Student: How can a minibinder grip a surface where acidic side chains lie beside greasy ones? It has to cover the hydrophobic groups without leaving buried charges unpaired. The target is a GSKIP domain-containing protein from Hymenochaetaceae.

Target sequence: MPSTSASPSSGSSSFFRTELEHALSEQLFGIAGYSMQSSATAHDASAAVTLLERVQIIITLTIRGYQVTGGPVPANENPEFEDLEALLQHYSPMYNTKRTELLVAKLSAESVSDSSW

Starting binder: SLEEELEEEFEGYSDEEVLEIIKEGLKKITKSQFEKLVEIFIEIAKENPEPYMFRIGFRRAAKKGDRKYFLEILEQSPKAAKLFASILINYLN

Backbone model:
């Protein structure tokens, strides 16, 4: 009697969804949180991101890069960014503050380079 | 064309064998060399939408020195893997 099993080849996550989620998970020090949207395709993925300013924006990742595509932002002045950090620095002064605090704390806490590459 | 040259260069290799070549080759370079090679790879890939679409992940993996994630992205594109393998082999020779 054949049994039903999960097929690894039926995975539906696109590169863009996986990359966006992975990048956002690294920014938790500087954002209030995020929630991946279920609308990802082979060409794009989006997430709702709550900034430390308590503002929610929609970040979309495509072949063109990261872009804010929703939230209380000007509709016609949302540039594309090659990395998520640049986008967050552009829209979130509190992100910039937290990033600087982390860099200063890291420099103060140790003098040993990371060699675990 | 570049695609034809890569298919000829790796004729007879499975996708897994190409990835293993990359994995072993990455052990022979520093993180700084890895970052440099990834930027060369992306610049060459600009002419091919498939490898180029992954550039954001490649760049982020290189900055972190994250060989595992880099290989995981390459698993999604045999064409990207062959291009990077060709660049890496040329660098090591």

Tutor: Each variant edits the best binder so far, called the template, and is compared with it. All structures, and all verdicts on whether binding rises, falls or holds steady, are computed rather than measured.

Student: What do p.Thr30Asp and p.Arg67Lys do? Thr30 grazes target Trp117, while Arg67 rests against it and hydrogen-bonds to its backbone.

Tutor: Predicted binding is about the same, so the template stays. Neither new residue keeps a lasting contact, and binder Lys31 also leaves target Trp117, suggesting that this terminal tryptophan contributes little.

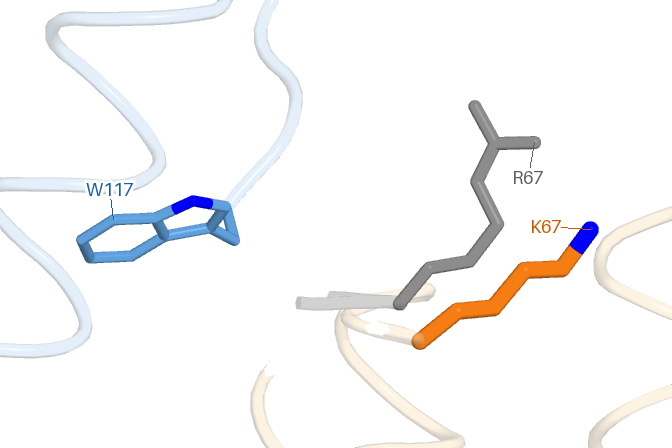
The p.Arg67Lys edit is shown near target Trp117, with the old side chain gray, the new one orange and the target blue. Dashes in these pictures mark polar contacts in a single prediction; some don't hold up in repeat predictions, and the text doesn't count them.

Student: And p.Ile29Pro with p.Gln76Leu? Ile29, in a loop, makes a backbone hydrogen bond to target Trp117, and Gln76, in helix 5, brushes target Phe15.

Tutor: The pair is expected to help and enters the template. Leu76 lies against target Gly11 and Phe15, while binder positions 29, 31 and 67 lose contacts with Trp117. Leucine probably suits the aromatic ring better than a polar amide does, though neither edit is tested alone.

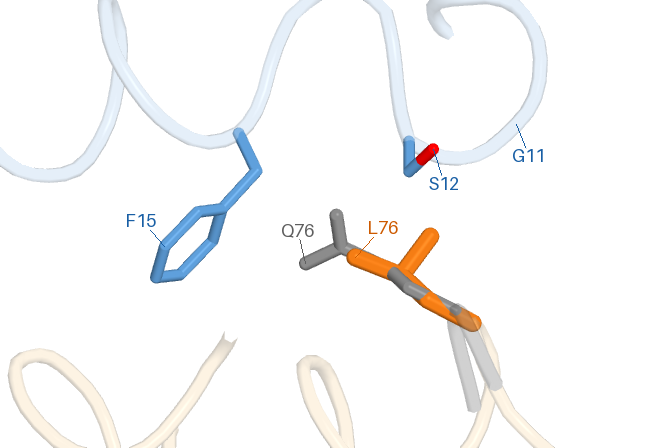
The p.Gln76Leu edit is shown with target Gly11, Ser12 and Phe15.

Student: In helix 4, what about p.Phe54Pro, p.Gly57Leu and p.Arg60Met? Phe54 contacts target Phe15, and Gly57 skims Phe15 and Glu19. Arg60 lies along target Glu19, His22 and Ala23, forming salt bridges with Glu19 and Glu26.

Tutor: They are predicted to weaken binding greatly, and no reliable bound arrangement emerges. Proline may disrupt the helix, leucine may crowd the interface, and methionine cannot form salt bridges.

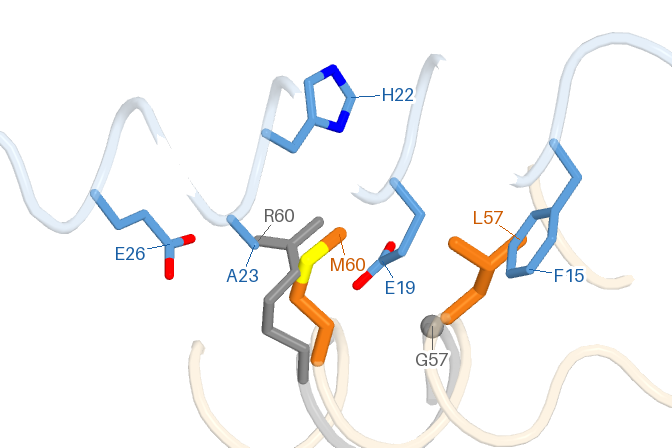
The p.Arg60Met and p.Gly57Leu edits are overlaid on the template's pose near target Phe15, Glu19 and Glu26.

Student: Suppose that glycine and that arginine, both facing target Glu19, instead undergo p.Gly57Asn and p.Arg60Lys?

Tutor: This is expected to be a much weaker binder, with no dependable placement on the target. Lysine keeps the charge, so arginine's reach and hydrogen bonding, glycine's smallness, or both may matter.

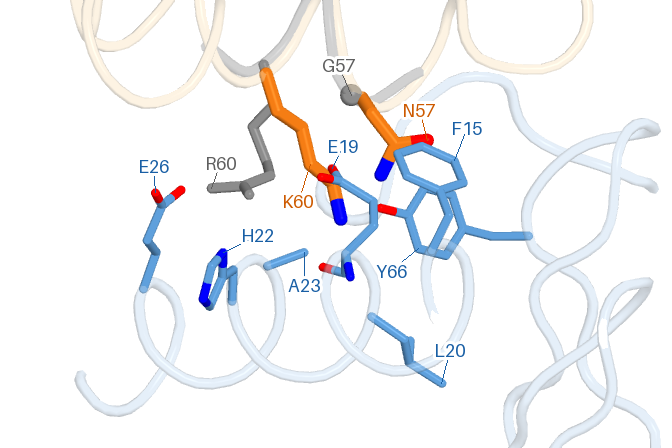
The p.Arg60Lys and p.Gly57Asn edits are overlaid on the template's pose near target Phe15, Glu19 and Glu26.

Student: What about p.Phe54Met, p.Arg55Ala and p.Tyr69Leu? Phe54 meets target Phe15. Arg55 pairs with target Glu82 and hydrogen-bonds to the Ile63 backbone, while Tyr69 hydrogen-bonds to target Glu19 and leans on His22.

Tutor: Together they are expected to hurt badly. The complex is too uncertain to show new contacts, but losing two aromatic rings and several polar links is a plausible cause.

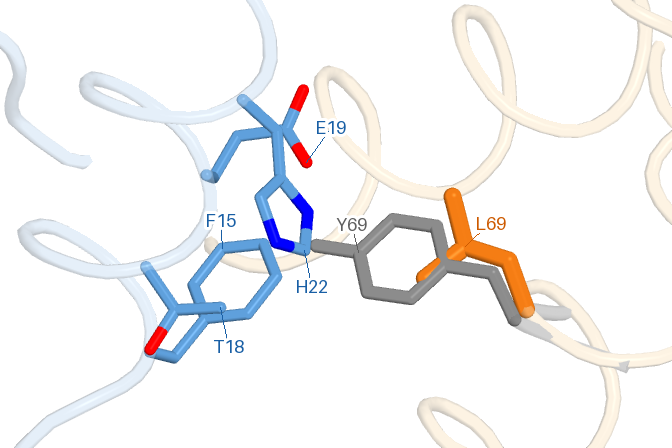
The p.Tyr69Leu edit is overlaid on the template's pose near target Phe15, Thr18, Glu19 and His22.

Student: And p.Met53Gln alone? This helix 4 methionine touches target Phe16 and Ile63.

Tutor: It is predicted to strengthen binding and is carried forward. Gln53 keeps only the Ile63 contact, and binder Tyr69 gains one with target Thr18. An amide may suit a partly exposed position, though the contacts don't clearly explain the gain.

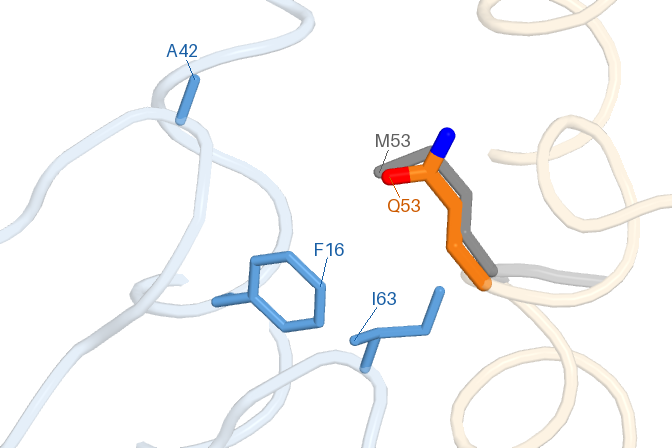
The p.Met53Gln edit is shown with target Phe16, Ala42 and Ile63.

Student: What happens with p.Pro29Ile, restoring the loop residue, plus p.Glu75Lys in helix 5? Neither old residue steadily touches the target.

Tutor: Binding is predicted to weaken sharply. Neither replacement engages the target either, so direct contacts offer no explanation. Reversing the charge might disturb the binder's own electrostatics.

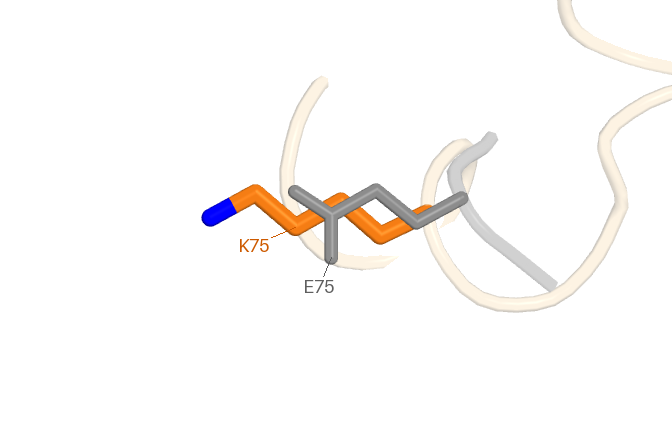
The p.Glu75Lys edit is shown with no target residue close enough to draw.

Student: Binder Ile73, in helix 5, sits against target Phe15. How does p.Ile73Phe fare?

Tutor: That single edit is expected to hurt severely, leaving no trustworthy bound structure. The likely reason is shape: a rigid ring may not fit where isoleucine does, even though both are hydrophobic.

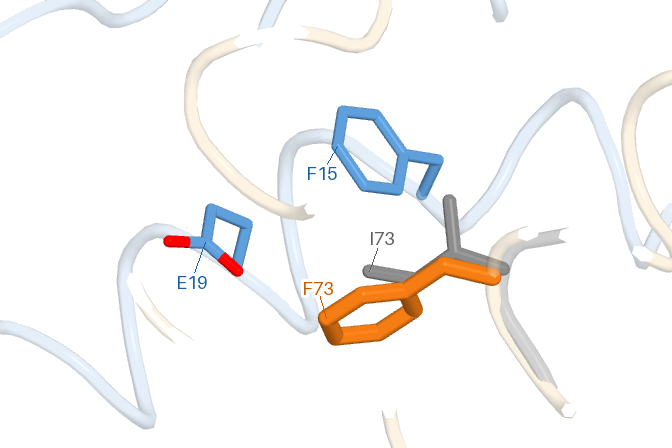
The p.Ile73Phe edit is overlaid on the template's pose near target Phe15 and Glu19.

Student: Consider p.Ile56Leu, p.Arg59Lys and p.Leu76Glu. In helix 4, Ile56 nestles against target Glu19, Gly65 and Tyr66, and Arg59 pairs with target Glu82. Leu76 covers target Phe15.

Tutor: A far weaker binder is expected. Lys59 keeps the salt bridge, but Leu56 trades target Glu19 and Tyr66 for Glu82, and Glu76 merely grazes target Gly11 and Ser12. Binder Arg60 also stops packing against Glu19. Poorer nonpolar contact seems likely to contribute, though no single edit can be blamed.

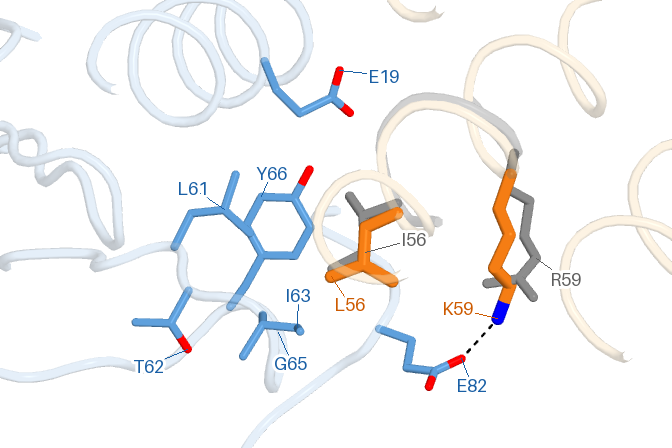
The p.Ile56Leu and p.Arg59Lys edits are shown with target Glu19, Gly65, Tyr66 and Glu82.

Student: What of p.Arg60Leu with p.Leu76Val? Arg60 bridges target Glu19 and Glu26, and Leu76 touches target Phe15.

Tutor: They are predicted to weaken binding markedly, and the binder cannot be placed with confidence. Leucine offers the glutamates no countercharge, and valine may be too short to reach the ring.

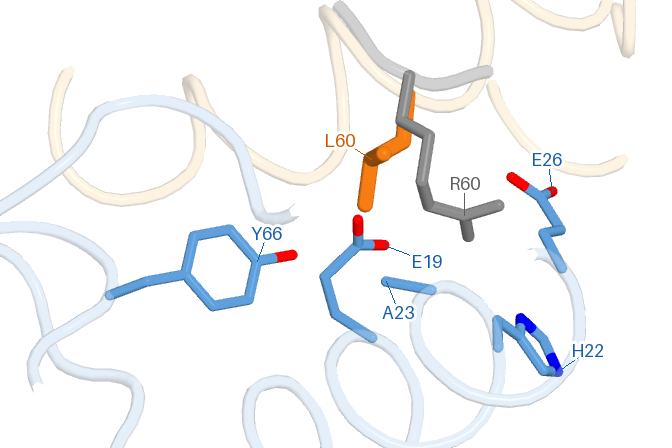
The p.Arg60Leu edit is overlaid on the template's pose near target Glu19, His22 and Glu26.

Student: And p.Phe54His, p.Arg55Pro and p.Arg60Ala? Their old partners on the target include Phe15, Glu82 and the Glu19 and Glu26 pair, respectively.

Tutor: This combination is expected to hurt greatly, and it yields no credible complex. Lost salt bridges, a more polar ring and a proline within helix 4 could each contribute.

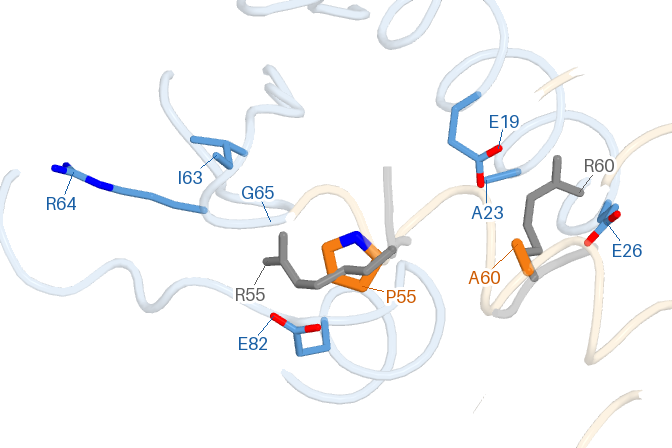
The p.Arg60Ala and p.Arg55Pro edits are overlaid on the template's pose near target Glu19, Glu26, Ile63 and Glu82.

Student: What does p.Tyr91Phe do in helix 6, where the tyrosine has no lasting target contact?

Tutor: It is expected to leave binding essentially unchanged and is not adopted. Phe91 also stays off the target, so the hydroxyl seems dispensable. Binder Tyr69 loses its contact with target Thr18, which suggests that contact matters little.

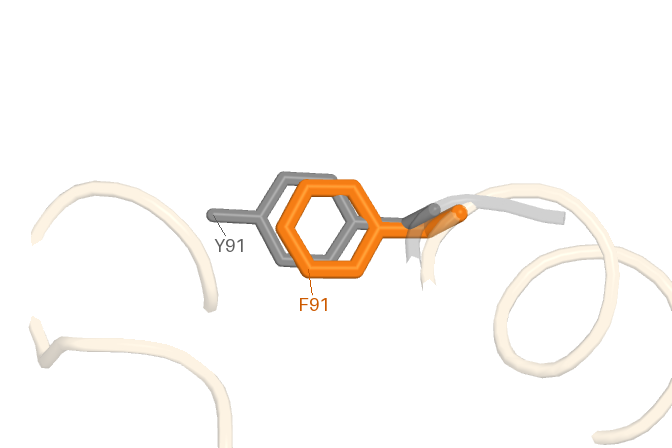
The p.Tyr91Phe edit is shown with no target residue within drawing range.

Student: How about p.Ile56Lys and p.Arg60Ser? Ile56 contacts target Glu19, Gly65 and Tyr66, while Arg60 spans target Glu19 to Glu26.

Tutor: The variant is expected to be a much weaker binder, and its position on the target is unresolved. Lysine may bury a charge in a snug spot, while serine cannot replace arginine's salt bridges.

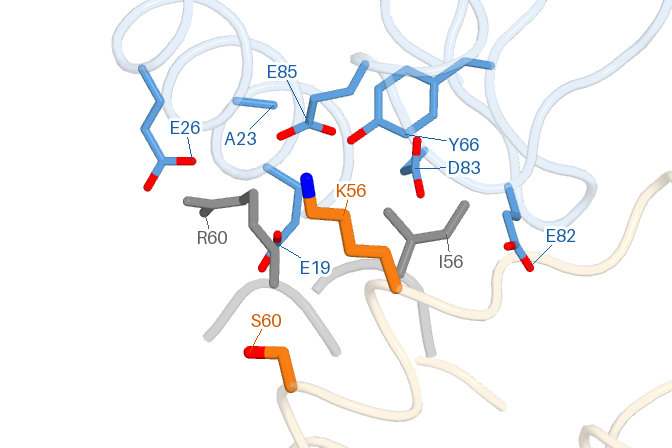
The p.Ile56Lys and p.Arg60Ser edits are shown with target Glu19, Glu26, Tyr66 and Glu82.

Student: And p.Ala45Met, in helix 3? The alanine makes no persistent target contact.

Tutor: It is predicted to weaken binding. Methionine makes none either, so the interface doesn't explain it; perhaps the extra bulk disturbs the binder's own packing.

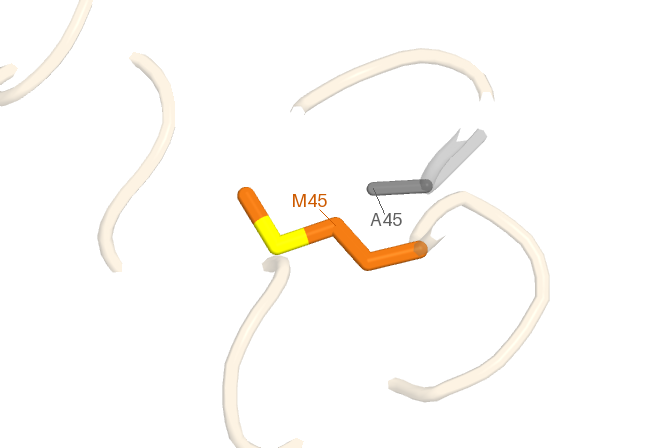
The p.Ala45Met edit is shown with no target residue near enough to include.

Student: What about p.Pro29Ile, p.Lys36Glu and p.Pro51Ile? They lie in the loop, helix 3 and helix 4, all without stable target contacts.

Tutor: This is expected to be a stronger binder and becomes the template. The new residues don't engage the target either, so any benefit is presumably indirect, perhaps a steadier helix 4 without proline. Since p.Pro29Ile also appears in a much poorer variant, the accompanying edits probably make the difference.

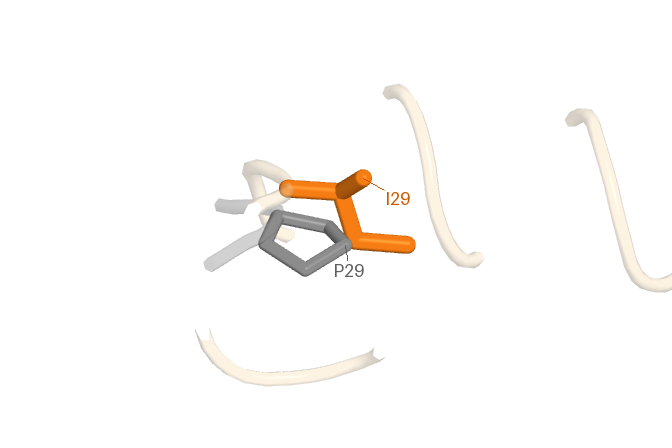
The p.Pro29Ile edit is shown with no target residue close enough to draw.

Student: And p.Arg55Met with p.Arg59Glu? Both arginines pair with target Glu82, and Arg55 also hydrogen-bonds to the target's Ile63 backbone.

Tutor: The edits are expected to hurt heavily, with no convincing bound arrangement. Replacing two positive charges with a neutral and a negative side chain probably turns attraction to Glu82 into repulsion.

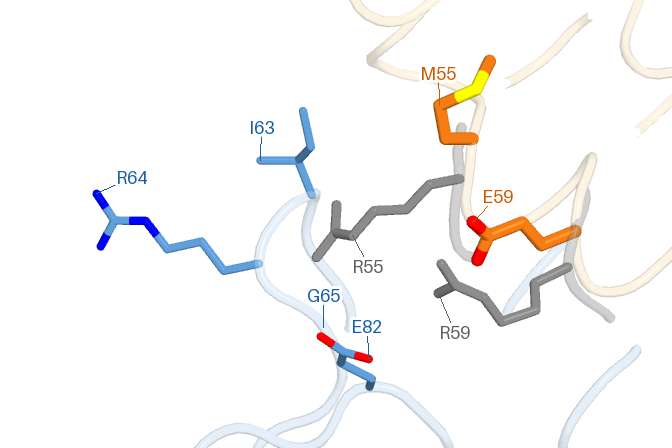
The p.Arg55Met and p.Arg59Glu edits are shown with target Ile63, Arg64, Gly65 and Glu82.

Student: Which design comes out best overall?

Tutor: It carries p.Lys36Glu, p.Pro51Ile, p.Met53Gln and p.Gln76Leu, with position 29 back to isoleucine. It is expected to be a far stronger binder than the start, and its interface is modelled with confidence.

Final binder: SLEEELEEEFEGYSDEEVLEIIKEGLKKITKSQFEELVEIFIEIAKENPEIYQFRIGFRRAAKKGDRKYFLEILELSPKAAKLFASILINYLN

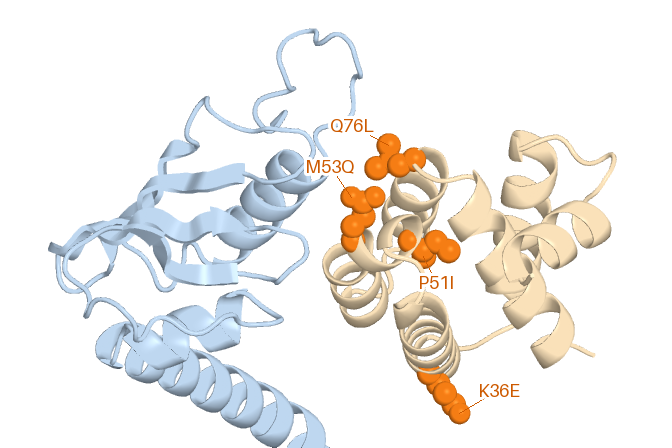
The final complex shows the target in pale blue and the binder in pale orange, with side chains that differ from the start as orange spheres.

Student: So what does this target want from a binder?

Tutor: The predictions favor positive side chains along helix 4: Arg55 and Arg59 for target Glu82, Arg60 for target Glu19 and Glu26, and the untested Lys64 for Glu26. From helix 5, Tyr69 adds a hydrogen bond to target Glu19.

They also favor well-fitted hydrophobic groups, with binder Phe54, Ile73 and Leu76 around target Phe15, and binder Ile56 against target Gly65 and Tyr66. At binder position 53, beside target Ile63, glutamine is preferred to methionine. Holding target Trp117 appears unnecessary.

They disfavor phenylalanine at binder position 73 and methionine at 45. With less certainty, because those edits come in groups, they also argue against replacing the helix 4 arginines, enlarging Gly57, putting proline at 54 or 55, placing a charge at 56 or 76, or reversing the one at 75.